Target: Hpt domain protein, from Bacteria (the sequence may be one domain of it): MNFNEMAETIGLDEQDFREMAELFVSVGVADLDKLREAYANRNCQGVVMSAHSLKGASANLGFNDIYEIARRVEADARAQKLDGAGEAIGELERKLAGISAALGHH
Starting nanobody, numbered sequentially along the chain: QVQLVESGGGLVQAGGSLRLSCAASGYISSVKIFGWFRQAPGKEREGVAAMFVRNGGTLYADSVKGRFTISRDKGKNTVYLQMDSLKPEDTATYYCAAFLSGKSRSSSAQWGQGTQVTVSS

Modelled complex:
């Protein structure tokens, strides 16, 4: 994880970016929990809403890998397809944990 | 350059509410993110809430989620922090911040002078 490069891309210094990333992890974990619950209930609209939220947050800070996963999950859920959502949830969890670890949380 | 002036701090009992205001002036079109931060004595400054200008998206710290709300009045260039269900641990100096778009490789953040919030038990 190269926070200095990411910060530069959106015009922040590294420390300011790290402060935004702390908030992002908080929101991202909450959105992922909602996504997991909606998936467990086969609630396609709930999956759309939570994936859309995570997509927007990730786009705003340039977490492009999370953005692409969330975008795919959202698009599939709008088409009533949840086949790949379980795998995507696991991948998103690992990526959020990776950001948290890079911020110095264990 | 953006100038930020916070107001609305004060002394309030636990369970109470306060509304902080941040009046922004200057080159506001360059702001990408408005944020509220706080610092208690002896602690590091922490982020509380942020709003992205592009799409109005918001972020909140876990400790304030569901209790605090960031909002903006574009007509008055004012950012607000509504603080409900206040707890003694919310006692801090609260700062408004504006994170600017730019080409600089150094900090682009502009900070207000802060407003004190004290929550008594």
């Amino acid at each position: 994880m190269n926070f200095n490069e990411m910060a530069e891309t959106i015009g922040l210094d590294e420390q300011d970016f790290r402060e935004m990333a702390e908030l992002f992890v908080s929101v991202g974990v909450a959105d992922l929990d909602k996504l997991r619950e909606a998936y467990a209930n086969r609630n396609c609209q709930g999956v759309v809403m939570s994936a859309h939220s995570l997509k927007g947050a990730s786009a705003n800070l340039g977490f492009n890998d999370i953005y692409e996963i969330a975008r795919r999950v959202e698009a599939d859920a709008r088409a009533q397809k949840l086949d790949g959502a379980g795998e995507a949830i696991g991948e998103l969890e690992r990526k959020l944990a990776g950001i948290s670890a890079a911020l110095g949380h264990h | 350059q953006v100038q930020l002036v916070e107001s609305g701090g004060g002394l309030v009992q636990a369970g109470g509410s306060l509304r902080l205001s941040c009046a922004a002036s200057g080159y506001i079109s360059s702001v990408k993110i408005f944020g509220w931060f706080r610092q208690a004595p002896g602690k590091e400054r922490e982020g509380v809430a942020a709003m992205f200008v592009r799409n109005g998206g918001t972020l909140y710290a876990d400790s304030v989620k569901g209790r605090f709300t960031i909002s903006r009045d574009k007509g008055k260039n004012t950012v607000y922090l509504q603080m409900d269900s206040l707890k003694p641990e919310d006692t801090a100096t609260y700062y408004c911040a504006a994170f600017l778009s730019g080409k600089s490789r150094s900090s682009s953040a502009q900070w207000g002078q802060g407003t004190q919030v004290t929550v008594s038990s």
The binding calls below come from scoring the interfaces of predicted structures, so shapes and outcomes alike are computed, not measured.

## Mutant 1: arginine in place of Gly102

This replacement in CDR3 scores above the parent, here the starting nanobody, and is carried forward. Gly102 has no side chain to offer and only grazes the target's Gly11. Arg102 packs against the target's Glu8 and Leu12, forms a salt bridge with Glu8, and shares a backbone-to-backbone hydrogen bond with Gly11. Elsewhere, the binder's Asp62 now packs on Ala30 and its Phe99 on Glu19. The likely reason for the gain is charge: a positive side chain now sits beside an acidic target residue.

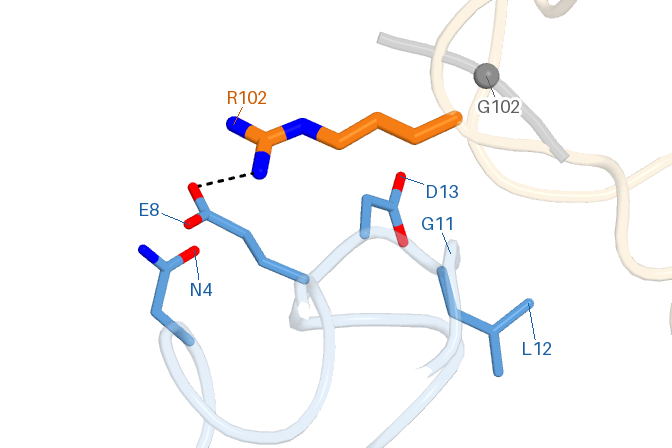
Arginine in place of Gly102, with the old binder laid onto the new pose: old side chain gray, new one orange, and target residues, including Glu8, Gly11 and Leu12, blue. In every panel, a dashed line is a polar contact in that particular model; the text counts only contacts that most of the models share.

## Mutant 2: proline in place of Phe52

Computed binding goes down a long way with this CDR2 replacement, so the parent keeps Phe52. In the parent, that phenylalanine lies against the target's Asn60 and Leu61. Proline is not placed with any confidence in the model, so no contact can be credited to it. A plausible reading is that proline is too small, and lacks the aromatic ring, to cover the same patch.

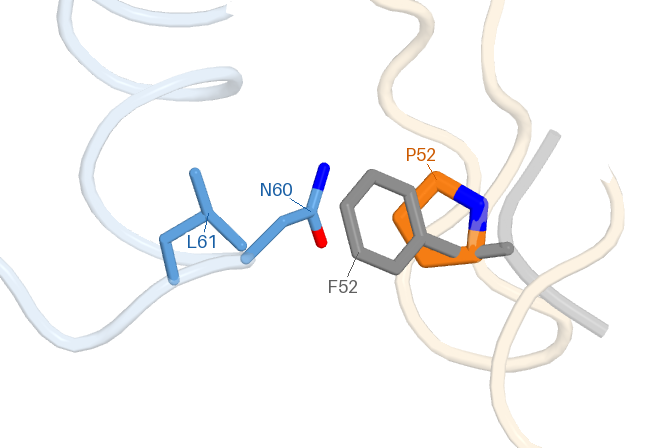
Proline in place of Phe52, shown with the target's Asn60 and Leu61.

## Mutant 3: aspartate in place of Phe99, asparagine in place of Ser108

Together, these two CDR3 replacements are predicted to be badly harmful, and neither is kept. Phe99 packs on the target's Asp16, Glu19 and Met20, while Ser108 only brushes Asp13, Gln15 and Asp16. Neither new side chain has a reliable modelled position. Aspartate would bring negative charge to a spot already lined by Asp16 and Glu19, which probably hurts, but the pair was tried together and the share of each is unknown.

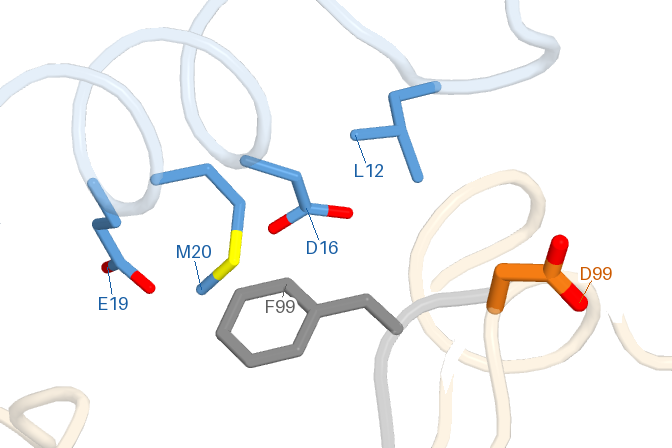
Aspartate in place of Phe99, shown with the target's Leu12, Asp16, Glu19 and Met20.

## Mutant 4: leucine in place of Lys32, glycine in place of Ser108

The double mutant scores above the parent, and both replacements are carried forward. In CDR1, Lys32 packs on the target's Leu12; Leu32 packs on Leu12 and Gly11. In CDR3, position 108 makes only glancing contact either way, with Gly108 still near Asp13 and Asp16. The binder's Arg102 also gains packing on Gly11, while its Ala50 loses Met20. An uncharged, nonpolar side chain seems a better match for Leu12 than lysine, though the gain can't be assigned to either replacement alone.

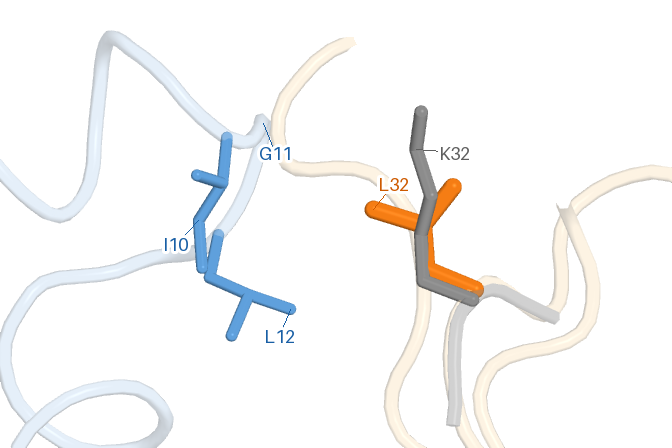
Leucine in place of Lys32, shown with the target's Ile10, Gly11 and Leu12.

## Mutant 5: isoleucine in place of both Leu59 and Phe99

Computed binding drops sharply, and the parent stands. In CDR2, Leu59 packs on the target's Leu23 and Ala57; Ile59 keeps both and adds Val27. In CDR3, Ile99 holds on to Asp16 and Met20 but loses the packing that Phe99 had on Glu19. The binder's Ala50 even regains Met20. Losing the larger aromatic side chain at 99 may matter, but the contacts explain little of so big a fall, and the two changes are not separated.

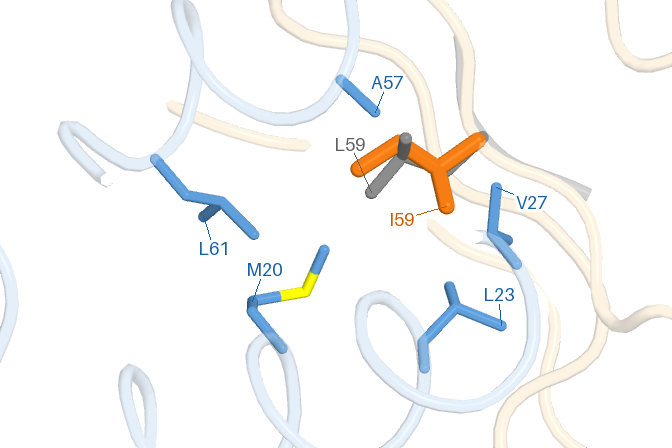
Isoleucine in place of Leu59, shown with the target's Met20, Leu23, Val27, Ala57 and Leu61.

## Mutant 6: methionine in place of Ser101, isoleucine in place of Gly108

This CDR3 pair scores below the parent, by a clear but not dramatic margin, and is dropped. Neither larger side chain earns much: Met101 merely grazes the target's Gly11, as Ser101 did, and Ile108 just touches Asp16, having lost Asp13. Meanwhile the neighbouring Arg102 no longer packs on Glu8 or Gly11. The added bulk may be disturbing that arginine, though which replacement is responsible stays open.

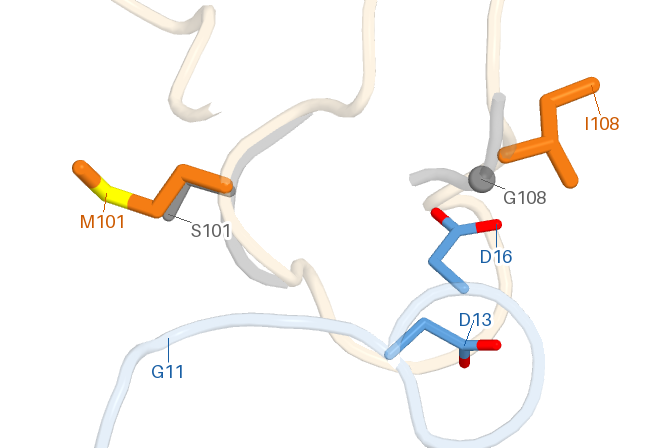
Methionine in place of Ser101 and isoleucine in place of Gly108, shown with the target's Gly11, Asp13 and Asp16.

## Mutant 7: methionine in place of Ile33

One nonpolar residue for another in CDR1, yet the replacement is predicted to be strongly harmful, and Ile33 stays. Ile33 packs on the target's Met20. Met33 keeps that contact and adds Leu12, so on paper it touches more. The contacts don't explain the result; they only show that an extra neighbour does not guarantee a better score.

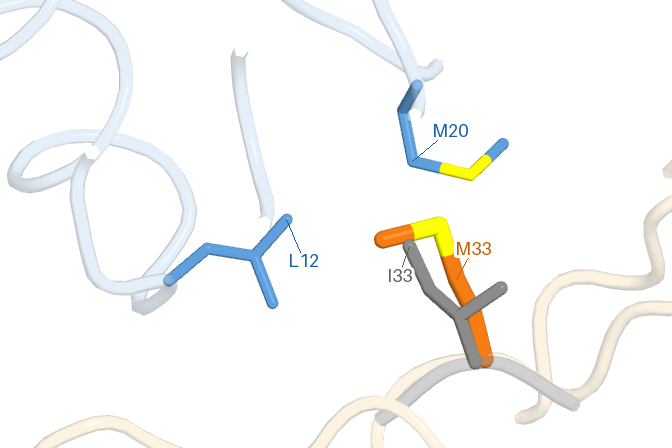
Methionine in place of Ile33, shown with the target's Leu12 and Met20.

## Mutant 8: glycine in place of Arg102, serine in place of Gly108

With both CDR3 replacements in place, the mutant scores far below the parent, which is retained. Ser108 does gain something: it packs on the target's Leu12 and hydrogen-bonds to Asp16. On the other side of the ledger, Gly102 only skims Gly11, giving up Arg102's packing on Glu8, Gly11 and Leu12 and its backbone hydrogen bond with Gly11. The binder's Phe99 also loses Glu19. Removing the positive side chain near Glu8 is a likely part of the cost, in line with the first mutant, but serine's share is not isolated.

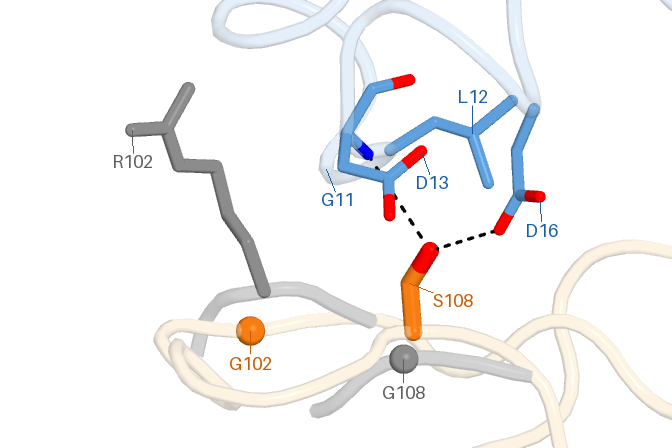
Glycine in place of Arg102 and serine in place of Gly108, with the old binder laid onto the new pose and the target's Gly11, Leu12, Asp13 and Asp16 drawn.

## Mutant 9: arginine in place of Ile33

Position 33 again, and computed binding again goes down heavily, leaving the parent unchanged. Ile33's packing on the target's Met20 is gone, and the model gives Arg33 no trustworthy placement. Acidic residues Asp16 and Glu19 are close by, but that doesn't rescue the score. Most likely, a long charged side chain is a poor substitute for a compact nonpolar one against Met20.

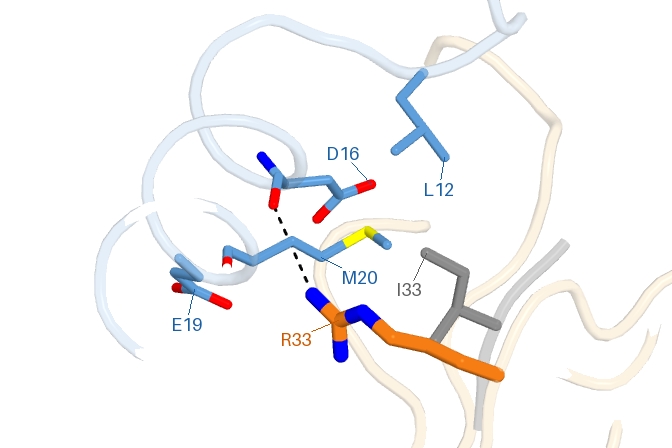
Arginine in place of Ile33, shown with the target's Leu12, Asp16, Glu19 and Met20.

## Mutant 10: tryptophan in place of Phe99, tyrosine in place of Gly108

These two aromatic replacements in CDR3 are predicted to be very harmful as a pair, and the parent holds. Trp99 looks busy: it packs on the target's Leu12, Asp16 and Met20 and hydrogen-bonds to Asp16, though it loses Glu19. Tyr108 finds no lasting contact. The backbones of the binder's Tyr60 and Asp62 gain hydrogen bonds to Ser26, but Leu32 loses Leu12, Leu59 loses Ala57 and Asp62 loses Ala30. The extra size may be pushing the rest of the interface out of place, with no way to say which residue does it.

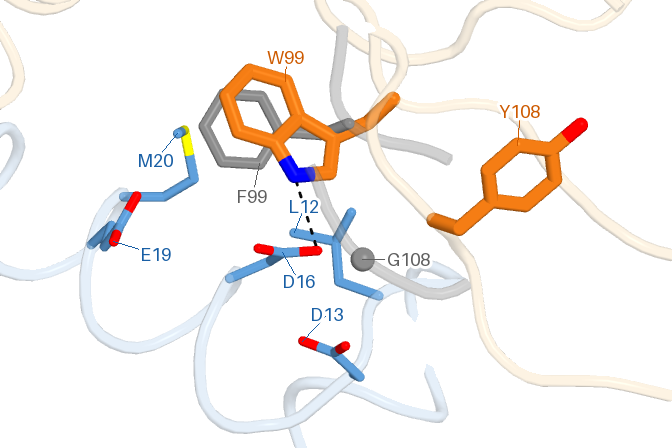
Tryptophan in place of Phe99 and tyrosine in place of Gly108, shown with the target's Leu12, Asp13, Asp16, Glu19 and Met20.

## Mutant 11: lysine in place of Arg102

This one is predicted to be harmless: it scores level with the parent, which keeps its arginine. Lys102 forms a salt bridge with the target's Glu8, packs on Leu12 and retains the backbone hydrogen bond with Gly11. It gives up Arg102's packing on Glu8 and Gly11. Both side chains are positively charged, which probably accounts for the tie.

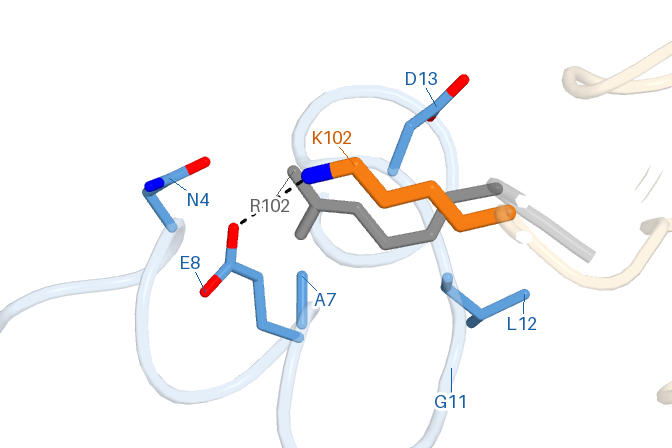
Lysine in place of Arg102, shown with the target's Asn4, Ala7, Glu8, Gly11, Leu12 and Asp13.

## Mutant 12: proline in place of Leu100

A single CDR3 replacement, predicted to be helpful, and Pro100 joins the parent. Leu100 makes only light contact with the target's Gly11 and Leu12. Pro100 touches both just as lightly and adds a faint brush with Asp16. That is too little to explain the improvement, so the cause remains open.

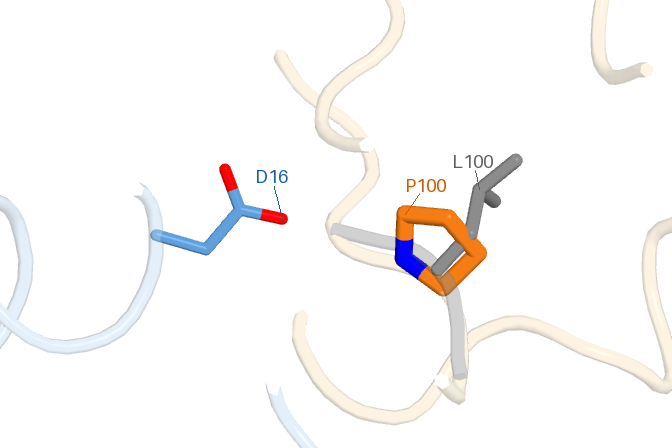
Proline in place of Leu100, shown with the target's Asp16.

## Mutant 13: glutamate in place of Phe52, proline in place of Arg102

Computed binding collapses for this pair, and the parent is kept. Phe52 packs on the target's Asn60 and Leu61. Arg102 by now packs on Glu8, Gly11, Leu12 and Asp13, shares the backbone hydrogen bond with Gly11, and reaches the backbone of Leu12 with its side chain. Neither replacement is confidently positioned. Each plausibly costs something, since glutamate puts a charge where a nonpolar ring lay against Leu61 and proline removes the positive charge near Glu8, but the test can't divide the blame.

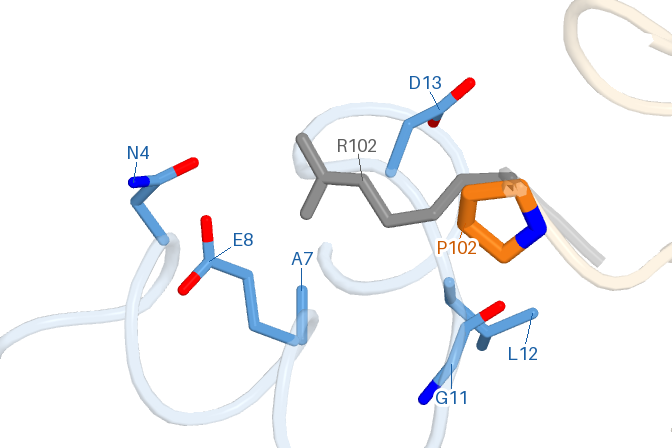
Proline in place of Arg102, shown with the target's Asn4, Ala7, Glu8, Gly11, Leu12 and Asp13.

## Mutant 14: glutamine in place of Asn55

No real change here: the CDR2 replacement scores about even with the parent, so Asn55 remains. Asn55 hydrogen-bonds to the target's Asn60, and Gln55 hydrogen-bonds to that residue's backbone instead. The binder's Ile33 also picks up Leu12, and its Asp62 forms a salt bridge with Lys34. Both side chains carry the same polar amide group, which likely explains why either will do.

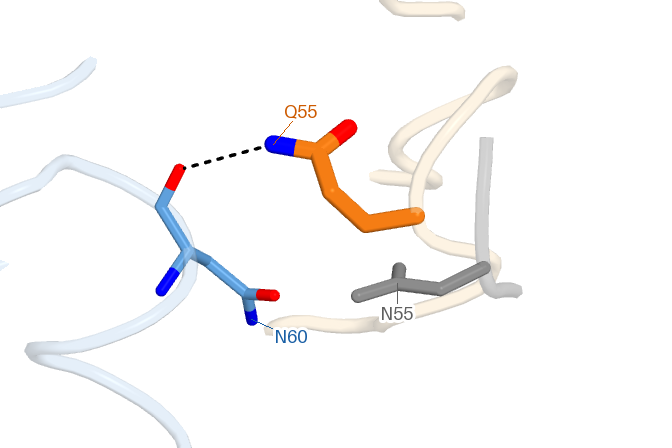
Glutamine in place of Asn55, shown with the target's Asn60.

## Mutant 15: phenylalanine in place of Leu32, glutamine in place of Leu59

The pair scores far below the parent and goes no further. In CDR1, Phe32 packs on the target's Ile10 and abandons Gly11 and Leu12. In CDR2, Leu59 packs on Leu23, Val27 and Ala57, whereas Gln59 only grazes Leu23, Phe24, Ala57, Asn60 and Leu61. The binder's Asn55 loses its hydrogen bond to Asn60, and Arg102 its packing on Gly11. One mild relief, Lys65 no longer sitting close to the like-charged Lys34, doesn't offset this. A polar side chain at 59 probably suits that nonpolar patch badly, but Phe32 may contribute too.

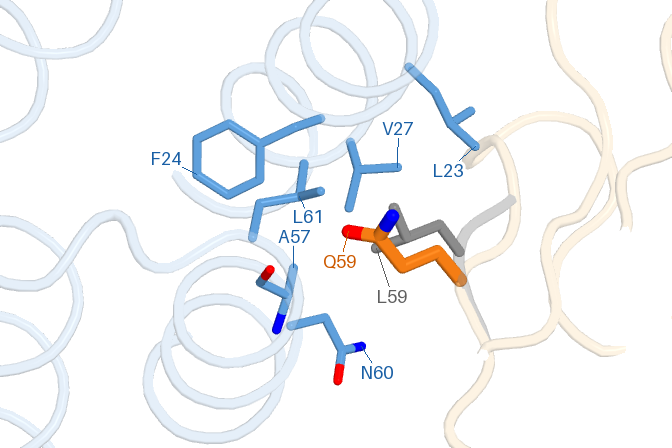
Glutamine in place of Leu59, shown with the target's Leu23, Phe24, Val27, Ala57, Asn60 and Leu61.

## Mutant 16: leucine in place of both Ala50 and Thr58

This CDR2 pair is predicted to be helpful, and both leucines are carried forward. Ala50 only skims the target's Met20 and Leu23; Leu50 packs on both. Thr58 has no steady contact, and Leu58 barely reaches Asn60. The binder's Asp62 gains a salt bridge with Lys34, while Phe99 loses Glu19. The larger nonpolar side chain at 50 is the likelier contributor on contacts, though the two were not tested apart.

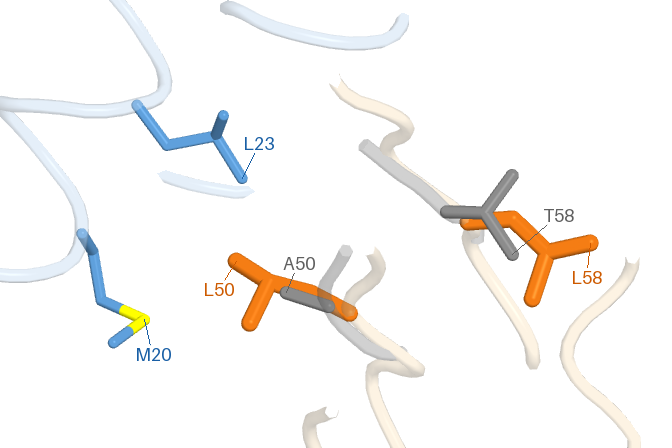
Leucine in place of Ala50 and Thr58, shown with the target's Met20 and Leu23.

## The final design

The last mutant is the overall best, and it scores far above the starting nanobody. It carries Leu32, Leu50, Leu58, Pro100, Arg102 and Gly108: QVQLVESGGGLVQAGGSLRLSCAASGYISSVLIFGWFRQAPGKEREGVALMFVRNGGLLYADSVKGRFTISRDKGKNTVYLQMDSLKPEDTATYYCAAFPSRKSRSSGAQWGQGTQVTVSS

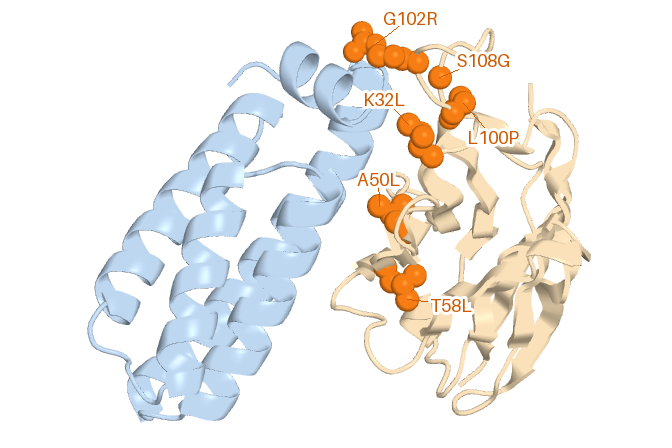
The whole final complex, target pale blue and binder pale orange, with the side chains that differ from the start as orange spheres.

## What this target wants from a binder

The predictions favor a nonpolar core with charge at its edge. Against the target's Met20, Leu23, Val27, Ala57 and Leu61, they favor Ile33, Leu50, Phe52 and Leu59. Position 33 is strict: even methionine costs a lot. Proline at 52 is harmful on its own. The cases against glutamate at 52, and against isoleucine or glutamine at 59, come from paired replacements and are less certain. So does the support for Leu50.

Near Glu8, Gly11 and Leu12, position 102 calls for a positive side chain. Arginine beats glycine by itself, and lysine does as well as arginine. Leu32 looks suited to Gly11 and Leu12, though it was only ever tested with a partner.

At 99, phenylalanine outlasts aspartate, isoleucine and tryptophan, each tried alongside another change. Position 108 seems to prefer glycine, with the same caveat. Position 55 needs a polar amide, asparagine or glutamine, to reach Asn60. Proline at 100 is favored for reasons the contacts don't show.

What to avoid, as far as these predictions go, is negative charge beside Asp16 and Glu19, charged or polar side chains over the nonpolar patch, and added bulk in CDR3 that makes little contact of its own. Counting contacts is not enough either: Met33 and Trp99 both gained some, in mutants that scored far lower.